Interviewer: The target is a DUF3467 domain-containing protein from bacteria. What are the two starting sequences?

Designer: Here they are, target first, then the 87-residue minibinder.
Target: MQSNSQNQQIQIKTSDEKLKGEYSNIANIFHTKEEFVIDFMNVFPPTGTLNSRVIVSPGHFKRMVTAMQENLKKYEDQFGNLEAAAAPEHKSIGFEAKA
Starting binder: SEEEEEIKRAWEEFLRVMDELERYVASGNSPKAKRKFIRIIDDFLEELDKLDSDSPMIKDMKEFLKLLRQMLNNNGTIVLPPGFYRQ

This is the structural model for those sequences.
């Protein structure tokens, strides 16, 4: 019998359902001393669904932030800068549609 | 009907509260904006409680506001796209 632990190969098990993923339009991020918590939600007010709660160590969270910034930079290098979501000051959604 | 008009007025106020949520997030989750938004939520929840309605819409509004209130109590950072509630 051969132990898989000796192979040192990492296998990630998943399902077709998980690979489809879930859209998230709202997130909430908070922490305790020991953990960061990321809640991914899909909200159509007044209702919504908590799609996933991800719990990571503070050190891992810090590395995730760095990786996210790097990937955002790659995206913007390829497709152009995204304008940061400023306050509704753009108002173009609601206020530039004047008569 | 009177009940339908009351629910409609509550929904319009709920949309104004969503505007305040966007304003709070746009402030960078500042402590001053947080306190103002908490007061707005608490005042509106009190108004909804006075209606004492069995309407699913009113119940859903209350539950969503309580969720927001909890996120603010836990010192969470909320991420949302502008206008998410106008769809």
């Amino acid at each position: 019998m051969q132990s898989n632990s000796q192979n040192q190969q990492i296998q990630i098990k998943t399902s077709d359902e998980k690979l489809k993923g879930e859209y998230s339009n709202i997130a909430n991020i908070f922490h305790t001393k020991e953990e960061f918590v990321i809640d991914f939600m899909n909200v159509f007010p007044p209702t919504g669904t908590l799609n996933s709660r991800v719990i990571v160590s503070p050190g891992h969270f810090k590395r995730m932030v760095t990786a996210m910034q790097e990937n955002l930079k790659k995206y913007e290098d390829q497709f152009g800068n995204l304008e940061a979501a400023a306050a509704p000051e753009h108002k173009s959604i609601g206020f530039e549609a004047k008569a | 009907s009177e009940e339908e008009e009351e629910i409609k007025r509550a929904w319009e106020e709920f949309l104004r509260v969503m505007d305040e949520l966007e304003r709070y997030v746009a402030s960078g989750n500042s402590p001053k904006a947080k306190r103002k938004f908490i007061r707005i939520i608490d005042d509106f929840l009190e108004e909804l409680d006075k209606l004492d309605s069995d309407s699913p819409m009113i119940k859903d509004m209350k539950e969503f506001l309580k969720l927001l209130r909890q996120m603010l109590n836990n010192n969470g950072t909320i991420v949302l796209p502008p206008g998410f509630y106008r769809q």
The structures we'll discuss are computed, and so is every effect on binding: a structure prediction model supplies them, not a laboratory test.

Interviewer: The first variant combines M71E on helix 3 with T77S and V79H on strand 1. Rank it against the starting design: which binds the target more strongly?

Designer: The starting design, by a wide margin in the predictions, so it remains the current lead. There, M71 lies against the target's N28 and M41, while T77 and V79 pair through their backbones with I29 and A27. The variant has no reliable predicted pose, so its contacts can't be compared. One plausible inference is that E71 puts a charge where a greasy side chain had been, but the three substitutions can't be separated.

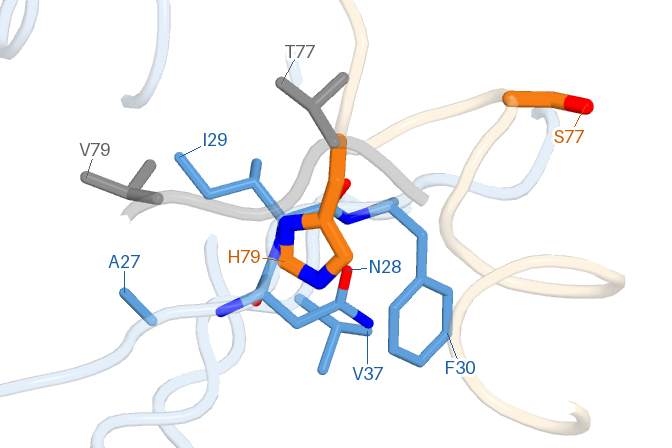
Binder substitutions V79H and T77S, old side chains in gray and new in orange, with target residues A27, N28, I29, F30 and V37 in blue. Dashes in these pictures mark polar contacts in a single prediction; only those that persist from model to model count as bonds in the text.

Interviewer: Next come A26T on helix 1, M71L on helix 3 and F84Y in the C-terminal loop. Do they affect how the binder binds the target?

Designer: They seem to: predicted binding weakens severely, and the lead stays. Yet the contacts look respectable. T26 still meets the target's A87, L71 still covers N28 and M41, and Y84 keeps I26 and P45 while adding N25. The binder shifts in its pose, giving helix 1 new contacts with P88 and I93 and costing Y85 its packing against P45. Nothing in that list explains so large a drop.

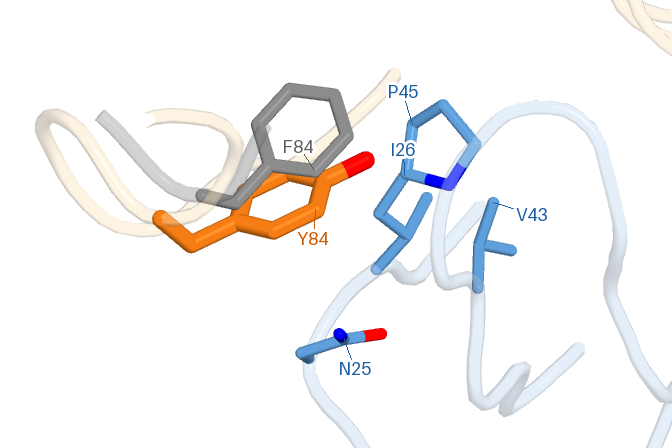
Binder substitution F84Y, with target residues N25, I26, V43 and P45.

Interviewer: Now F14W and A26L, both on helix 1. Is this variant a weaker or stronger partner for the target?

Designer: Weaker, according to the model, so it isn't kept. W14 rests on the same two target prolines, P45 and P46, as F14 did. L26 has only marginal contact around A85 to A87, where A26 packed properly against A87. Over on helix 3, F64 loses P46. Perhaps the bulkier tryptophan crowds its neighbors at the prolines, but A26L could also contribute.

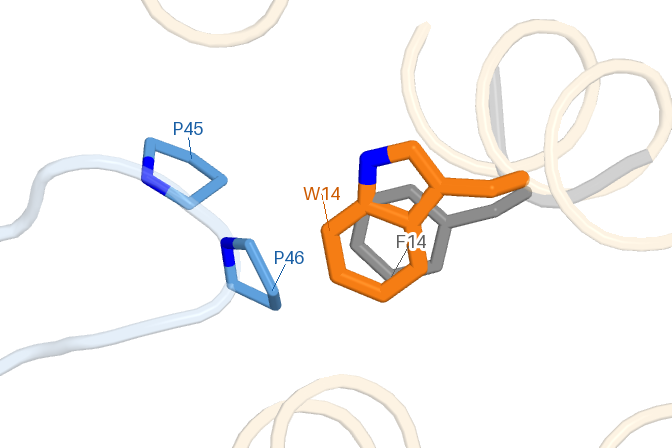
Binder substitution F14W, with target residues P45 and P46.

Interviewer: E22I on helix 1 and T77S on strand 1. Choose one label: beneficial, detrimental or neutral.

Designer: Neutral, as predicted; the lead doesn't change. E22 only grazes the target's P88, and I22 loses even that. S77 gives up one backbone hydrogen bond to N28 but keeps its backbone pairing with I29. Serine is also small and polar, which may be why the swap is tolerated.

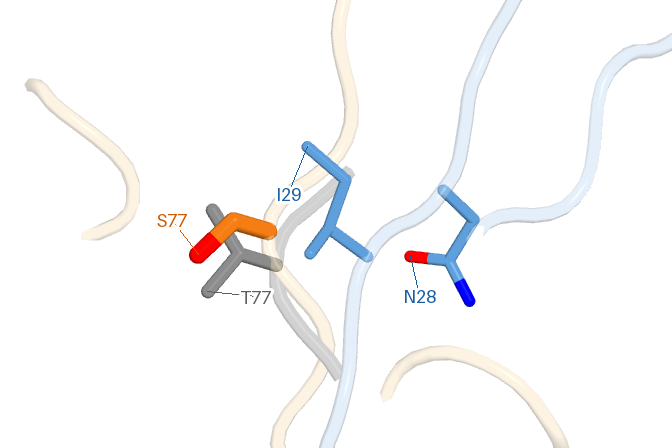
Binder substitution T77S, with target residues N28 and I29.

Interviewer: Then F14L on helix 1, with F64L and M71A on helix 3. Is that an upgrade?

Designer: Yes, a predicted upgrade, and all three substitutions carry forward. L14 still packs against P45 and P46. L64 keeps V43 and P46 and adds P45 and T47. A71 no longer reaches M41, but its backbone now hydrogen-bonds to N28. The unchanged L67 gains M41, G48 and T49, while F84 loses P45. My inference is that trimming bulk lets helix 3 settle more closely, though no single substitution can claim the gain.

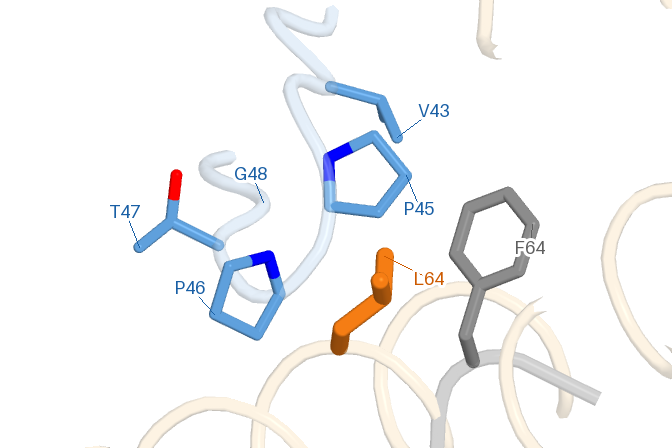
Binder substitution F64L, with target residues V43, P45, P46, T47 and G48.

Interviewer: On that new lead, the next variant has A26G, L64E and L80Y. Rank it against the current lead: which binds more strongly?

Designer: The current lead, by a large predicted margin. In it, L64 sits among V43, P45, P46 and T47, L80 packs against I26, and A26 has no steady contact. The variant gives no trustworthy pose, so there is nothing to compare it with. A likely contributor is E64, which would place a negative charge in a mostly greasy pocket.

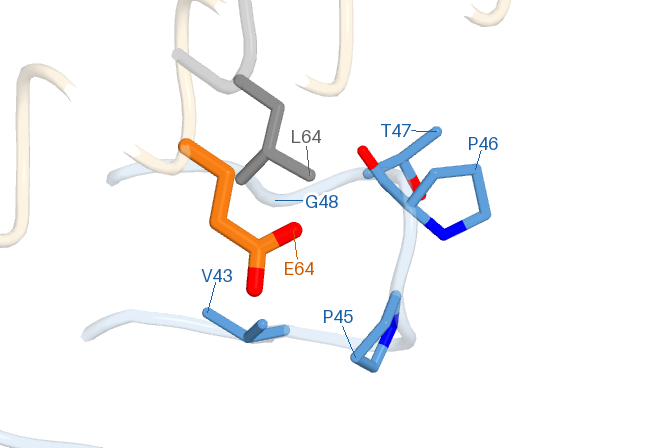
Binder substitution L64E, with target residues V43, P45, P46, T47 and G48.

Interviewer: A26R on helix 1 and Y85P in the C-terminal loop. Does this pair affect how the binder binds the target?

Designer: It seems to: predicted binding improves, and both substitutions are kept. The contacts don't say why. Position 26 has no steady target contact before or after, and Y85 had only a slight brush with P45, which P85 gives up.

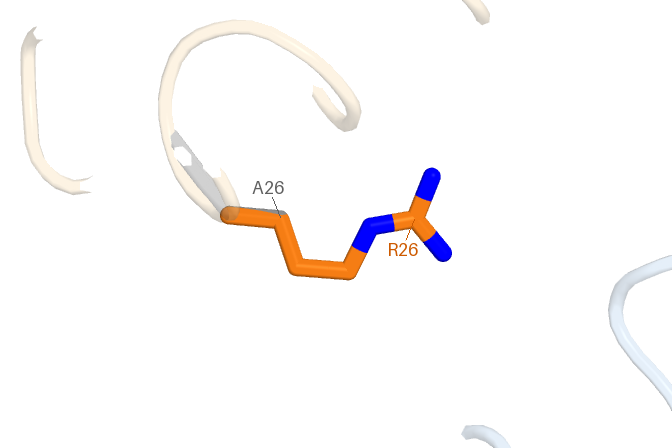
Binder substitution A26R, with no target residue close enough to be drawn.

Interviewer: L64F on helix 3 and F84W in the loop. Is the variant a weaker or stronger partner?

Designer: Weaker, in the model's estimate, so L64 and F84 stay. F64 holds on to V43 and P45 but loses P46 and T47. W84 actually gains, adding V43 and P45 to I26. The loss at 64 is consistent with leucine fitting that pocket better than a bulky aromatic ring, though the pairing leaves some doubt.

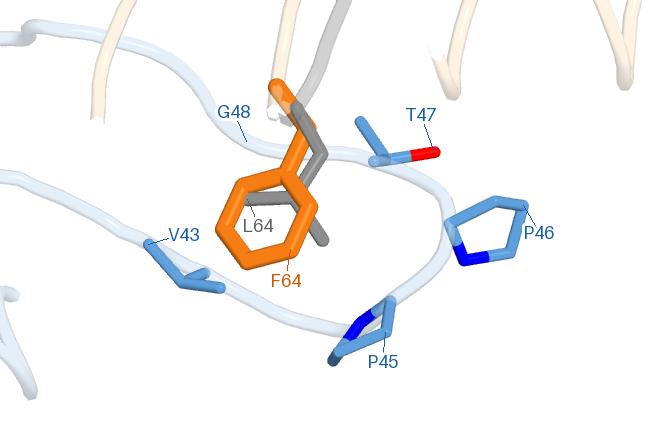
Binder substitution L64F, with target residues V43, P45, P46, T47 and G48.

Interviewer: L67F on helix 3, with F84R and R86T in the loop. Beneficial, detrimental or neutral?

Designer: Detrimental, and strongly so in the predictions; the lead stands. L67 packs against M41, G48 and T49, and F67 has no steady contact at all. R84 likewise loses I26, while position 86 touches nothing either way. Hydrogen bonds to N28 from A71's backbone and N74's side chain vanish too. Phenylalanine may simply be too big for the space L67 fills, but F84R removes a greasy contact at the same time.

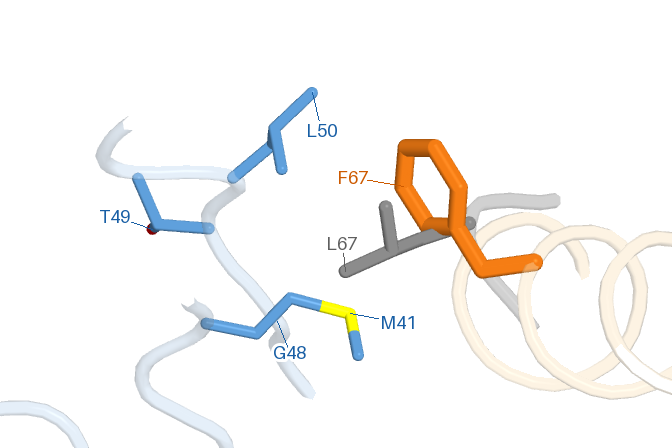
Binder substitution L67F, with target residues M41, G48, T49 and L50.

Interviewer: The same position again: L67K, this time with G83A in the loop. Is it an upgrade?

Designer: No, a steep predicted downgrade, and it is set aside. K67's side chain hydrogen-bonds to the backbone of G48 and packs there, but M41 and T49 are lost. A83 does little more than graze G94. The pose moves, bringing A71 against N28 and F84 against V43. Those gains don't offset the drop, perhaps because a charged lysine suits M41 poorly.

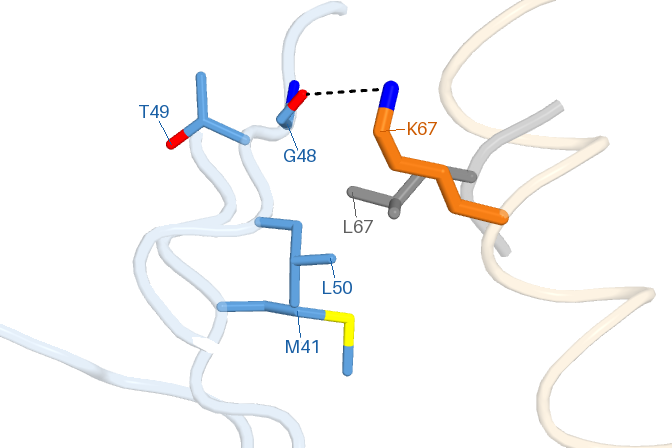
Binder substitution L67K, with target residues M41, G48, T49 and L50.

Interviewer: R26A on helix 1, N29Q in the loop after it, and P81A just past strand 1. Which binds more strongly, this variant or the current lead?

Designer: The variant, by prediction, so it becomes the lead, with alanine back at 26. Positions 26 and 29 have no steady contact before or after. A81 keeps P81's packing against N25 and adds a backbone-to-backbone hydrogen bond with it. That fits, since proline's ring limits backbone hydrogen bonding. Nearby, I78 gains I26 and F84 gains N25 and V43, while V79 keeps its pairing with A27 but loses its side-chain packing. P81A is the likeliest source of the gain, though it wasn't tested alone.

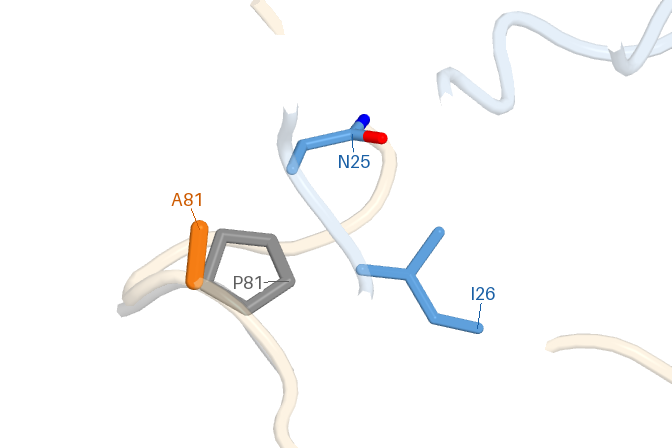
Binder substitution P81A, with target residues N25 and I26.

Interviewer: M57Q on helix 3, G76A before strand 1, and L80I on it. Do they affect binding?

Designer: They seem to: predicted binding weakens, and none is kept. Q57 barely reaches P46, where M57 packed firmly; a polar side chain is plausibly a poorer match for proline. A76 packs better than G76 did, against N28 and F30, and I80 still covers I26. But L64 loses P46, and the hydrogen bonds to N28 from A71 and N74 disappear.

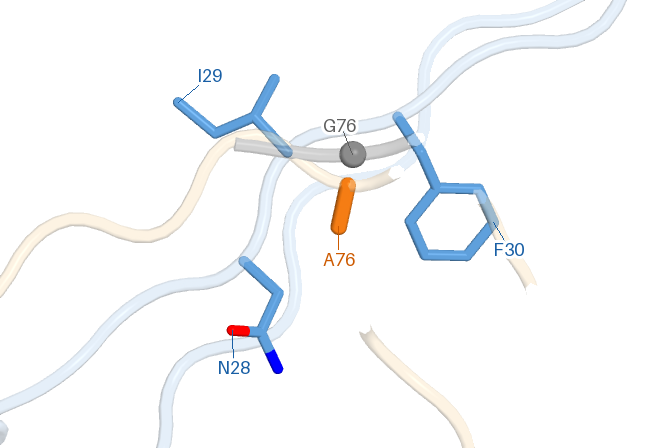
Binder substitution G76A, with target residues N28, I29 and F30.

Interviewer: A71M on helix 3, L80F on strand 1 and F84I in the loop. A weaker or stronger partner?

Designer: Weaker, the model suggests, so the lead holds. M71 reaches I26 and M41 as well as N28 and keeps its backbone hydrogen bond, and F80 still packs against I26. I84, however, loses N25, I26 and V43 entirely, perhaps because isoleucine is smaller than phenylalanine. M57 and P85 also come away from the target's prolines. More contact at 71 doesn't rescue the variant.

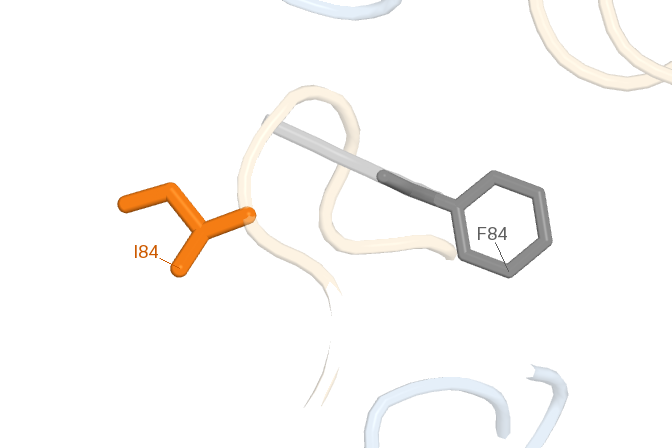
Binder substitution F84I, with no target residue close enough to be drawn.

Interviewer: N74L and G76R in the loop before strand 1, and V79A on the strand. Which label?

Designer: Detrimental, with a large predicted loss. N74 hydrogen-bonds to N28 and packs against F30; L74 does neither, as a greasy side chain can't replace that hydrogen bond. R76 makes its own hydrogen bond to N28 but sits near the target's R53, a like charge. A79 preserves the backbone pairing with A27. The lead remains, and the blame can't be divided.

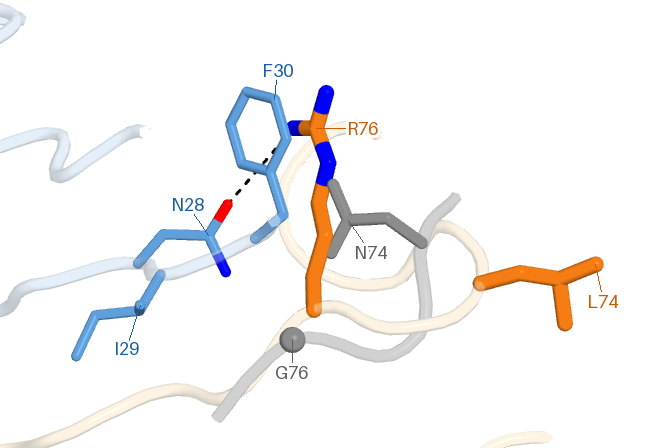
Binder substitutions G76R and N74L, with target residues N28, I29 and F30.

Interviewer: A71L on helix 3 and I78H on strand 1. An upgrade?

Designer: No, a marked downgrade in the predictions, so neither is adopted. L71 packs against M41 but loses both its contacts with N28, including the backbone hydrogen bond, and L67 loses M41. H78 keeps N28 but not I26. The added bulk at 71 may be displacing L67, while histidine, being more polar, is a poorer match for I26.

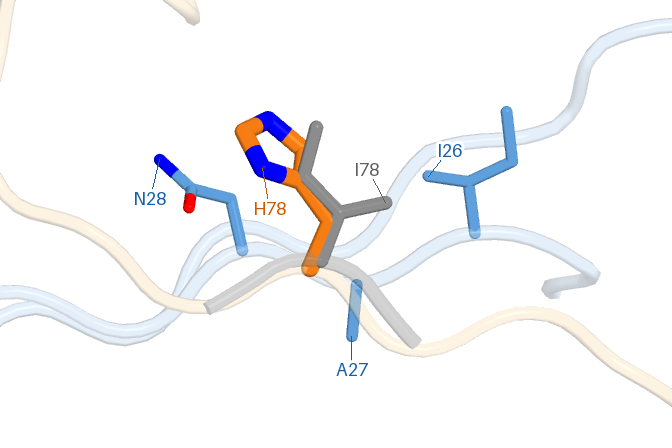
Binder substitution I78H, with target residues I26, A27 and N28.

Interviewer: L14Y on helix 1, with M57E and L67Q on helix 3. How does it rank against the current lead?

Designer: Far below it, as predicted. Y14 touches both P45 and P46, where L14 packs against P46 alone. But E57 barely meets P46, Q67 barely meets M41, L64 loses both prolines and M18 loses P45. Putting a charged and a polar side chain on a greasy face probably hurts, and the extra contact at 14 doesn't compensate.

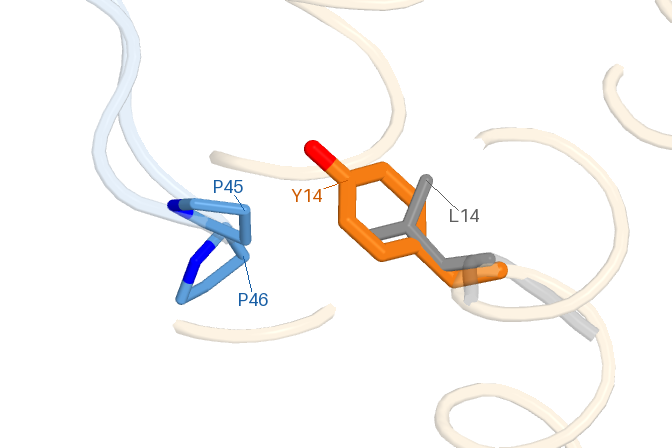
Binder substitution L14Y, with target residues P45 and P46.

Interviewer: L14H on helix 1, A71R on helix 3 and F84A in the loop. Does this affect binding?

Designer: It seems to: predicted binding weakens, and the lead is unchanged. H14 still packs against P46. R71 forms a salt bridge with the target's D39 and packs against M41, but it lies near R53 and loses the backbone hydrogen bond to N28. A84 gives up N25, I26 and V43 for a faint touch on S92, as expected when an aromatic ring shrinks to a methyl group. The pose shifts, and M57 and P85 lose the prolines.

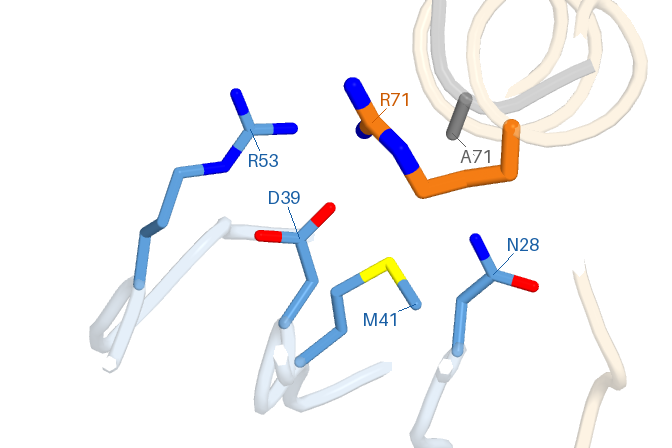
Binder substitution A71R, with target residues N28, D39, M41 and R53.

Interviewer: So which design ends up best?

Designer: The one carrying F14L, N29Q, F64L, M71A, P81A and Y85P, with A26 as at the start. It is predicted to bind far better than the starting design, through a confidently modelled interface.
Final binder: SEEEEEIKRAWEELLRVMDELERYVASGQSPKAKRKFIRIIDDFLEELDKLDSDSPMIKDMKELLKLLRQALNNNGTIVLAPGFPRQ

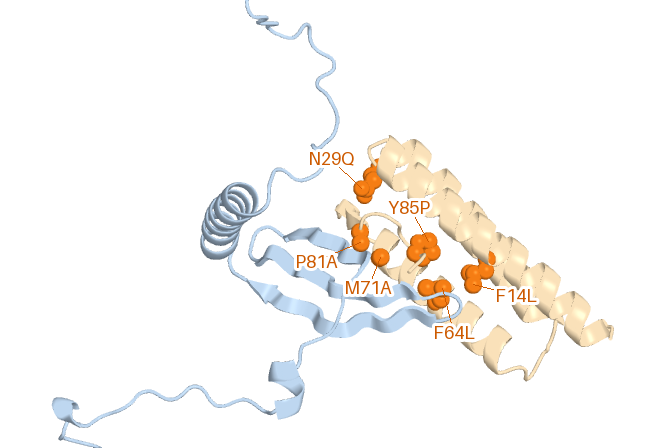
The whole final complex, with the target in pale blue, the binder in pale orange and the side chains that differ from the start as orange spheres.

Interviewer: What does this target want from a binder?

Designer: The predictions favor two things: a greasy helical face over the target's P45 and P46, and a strand that pairs with N25 to I29. On the helices, W11, L14, M18, M57 and L64 cover the prolines, and L67 fills the space by M41, G48 and T49. Leucine looks best at 64 and 67: every replacement tried there coincides with a loss, whether larger, polar or charged. M57 also looks better greasy than polar or charged.

Position 71 favors a small alanine, close to N28; larger side chains there come with losses even when they add contacts. N74 is worth keeping for its hydrogen bond to N28. Along the strand, backbone pairing matters most: T77 tolerates serine, I78 seems to want to stay greasy, and alanine at 81 pairs where proline doesn't. At 84, keep phenylalanine for N25, I26 and V43.

Avoid charge on the greasy face, bulk at 71, and judging a variant by one new contact. Substitutions always came in groups, so each of these lessons is a leaning, not a proof.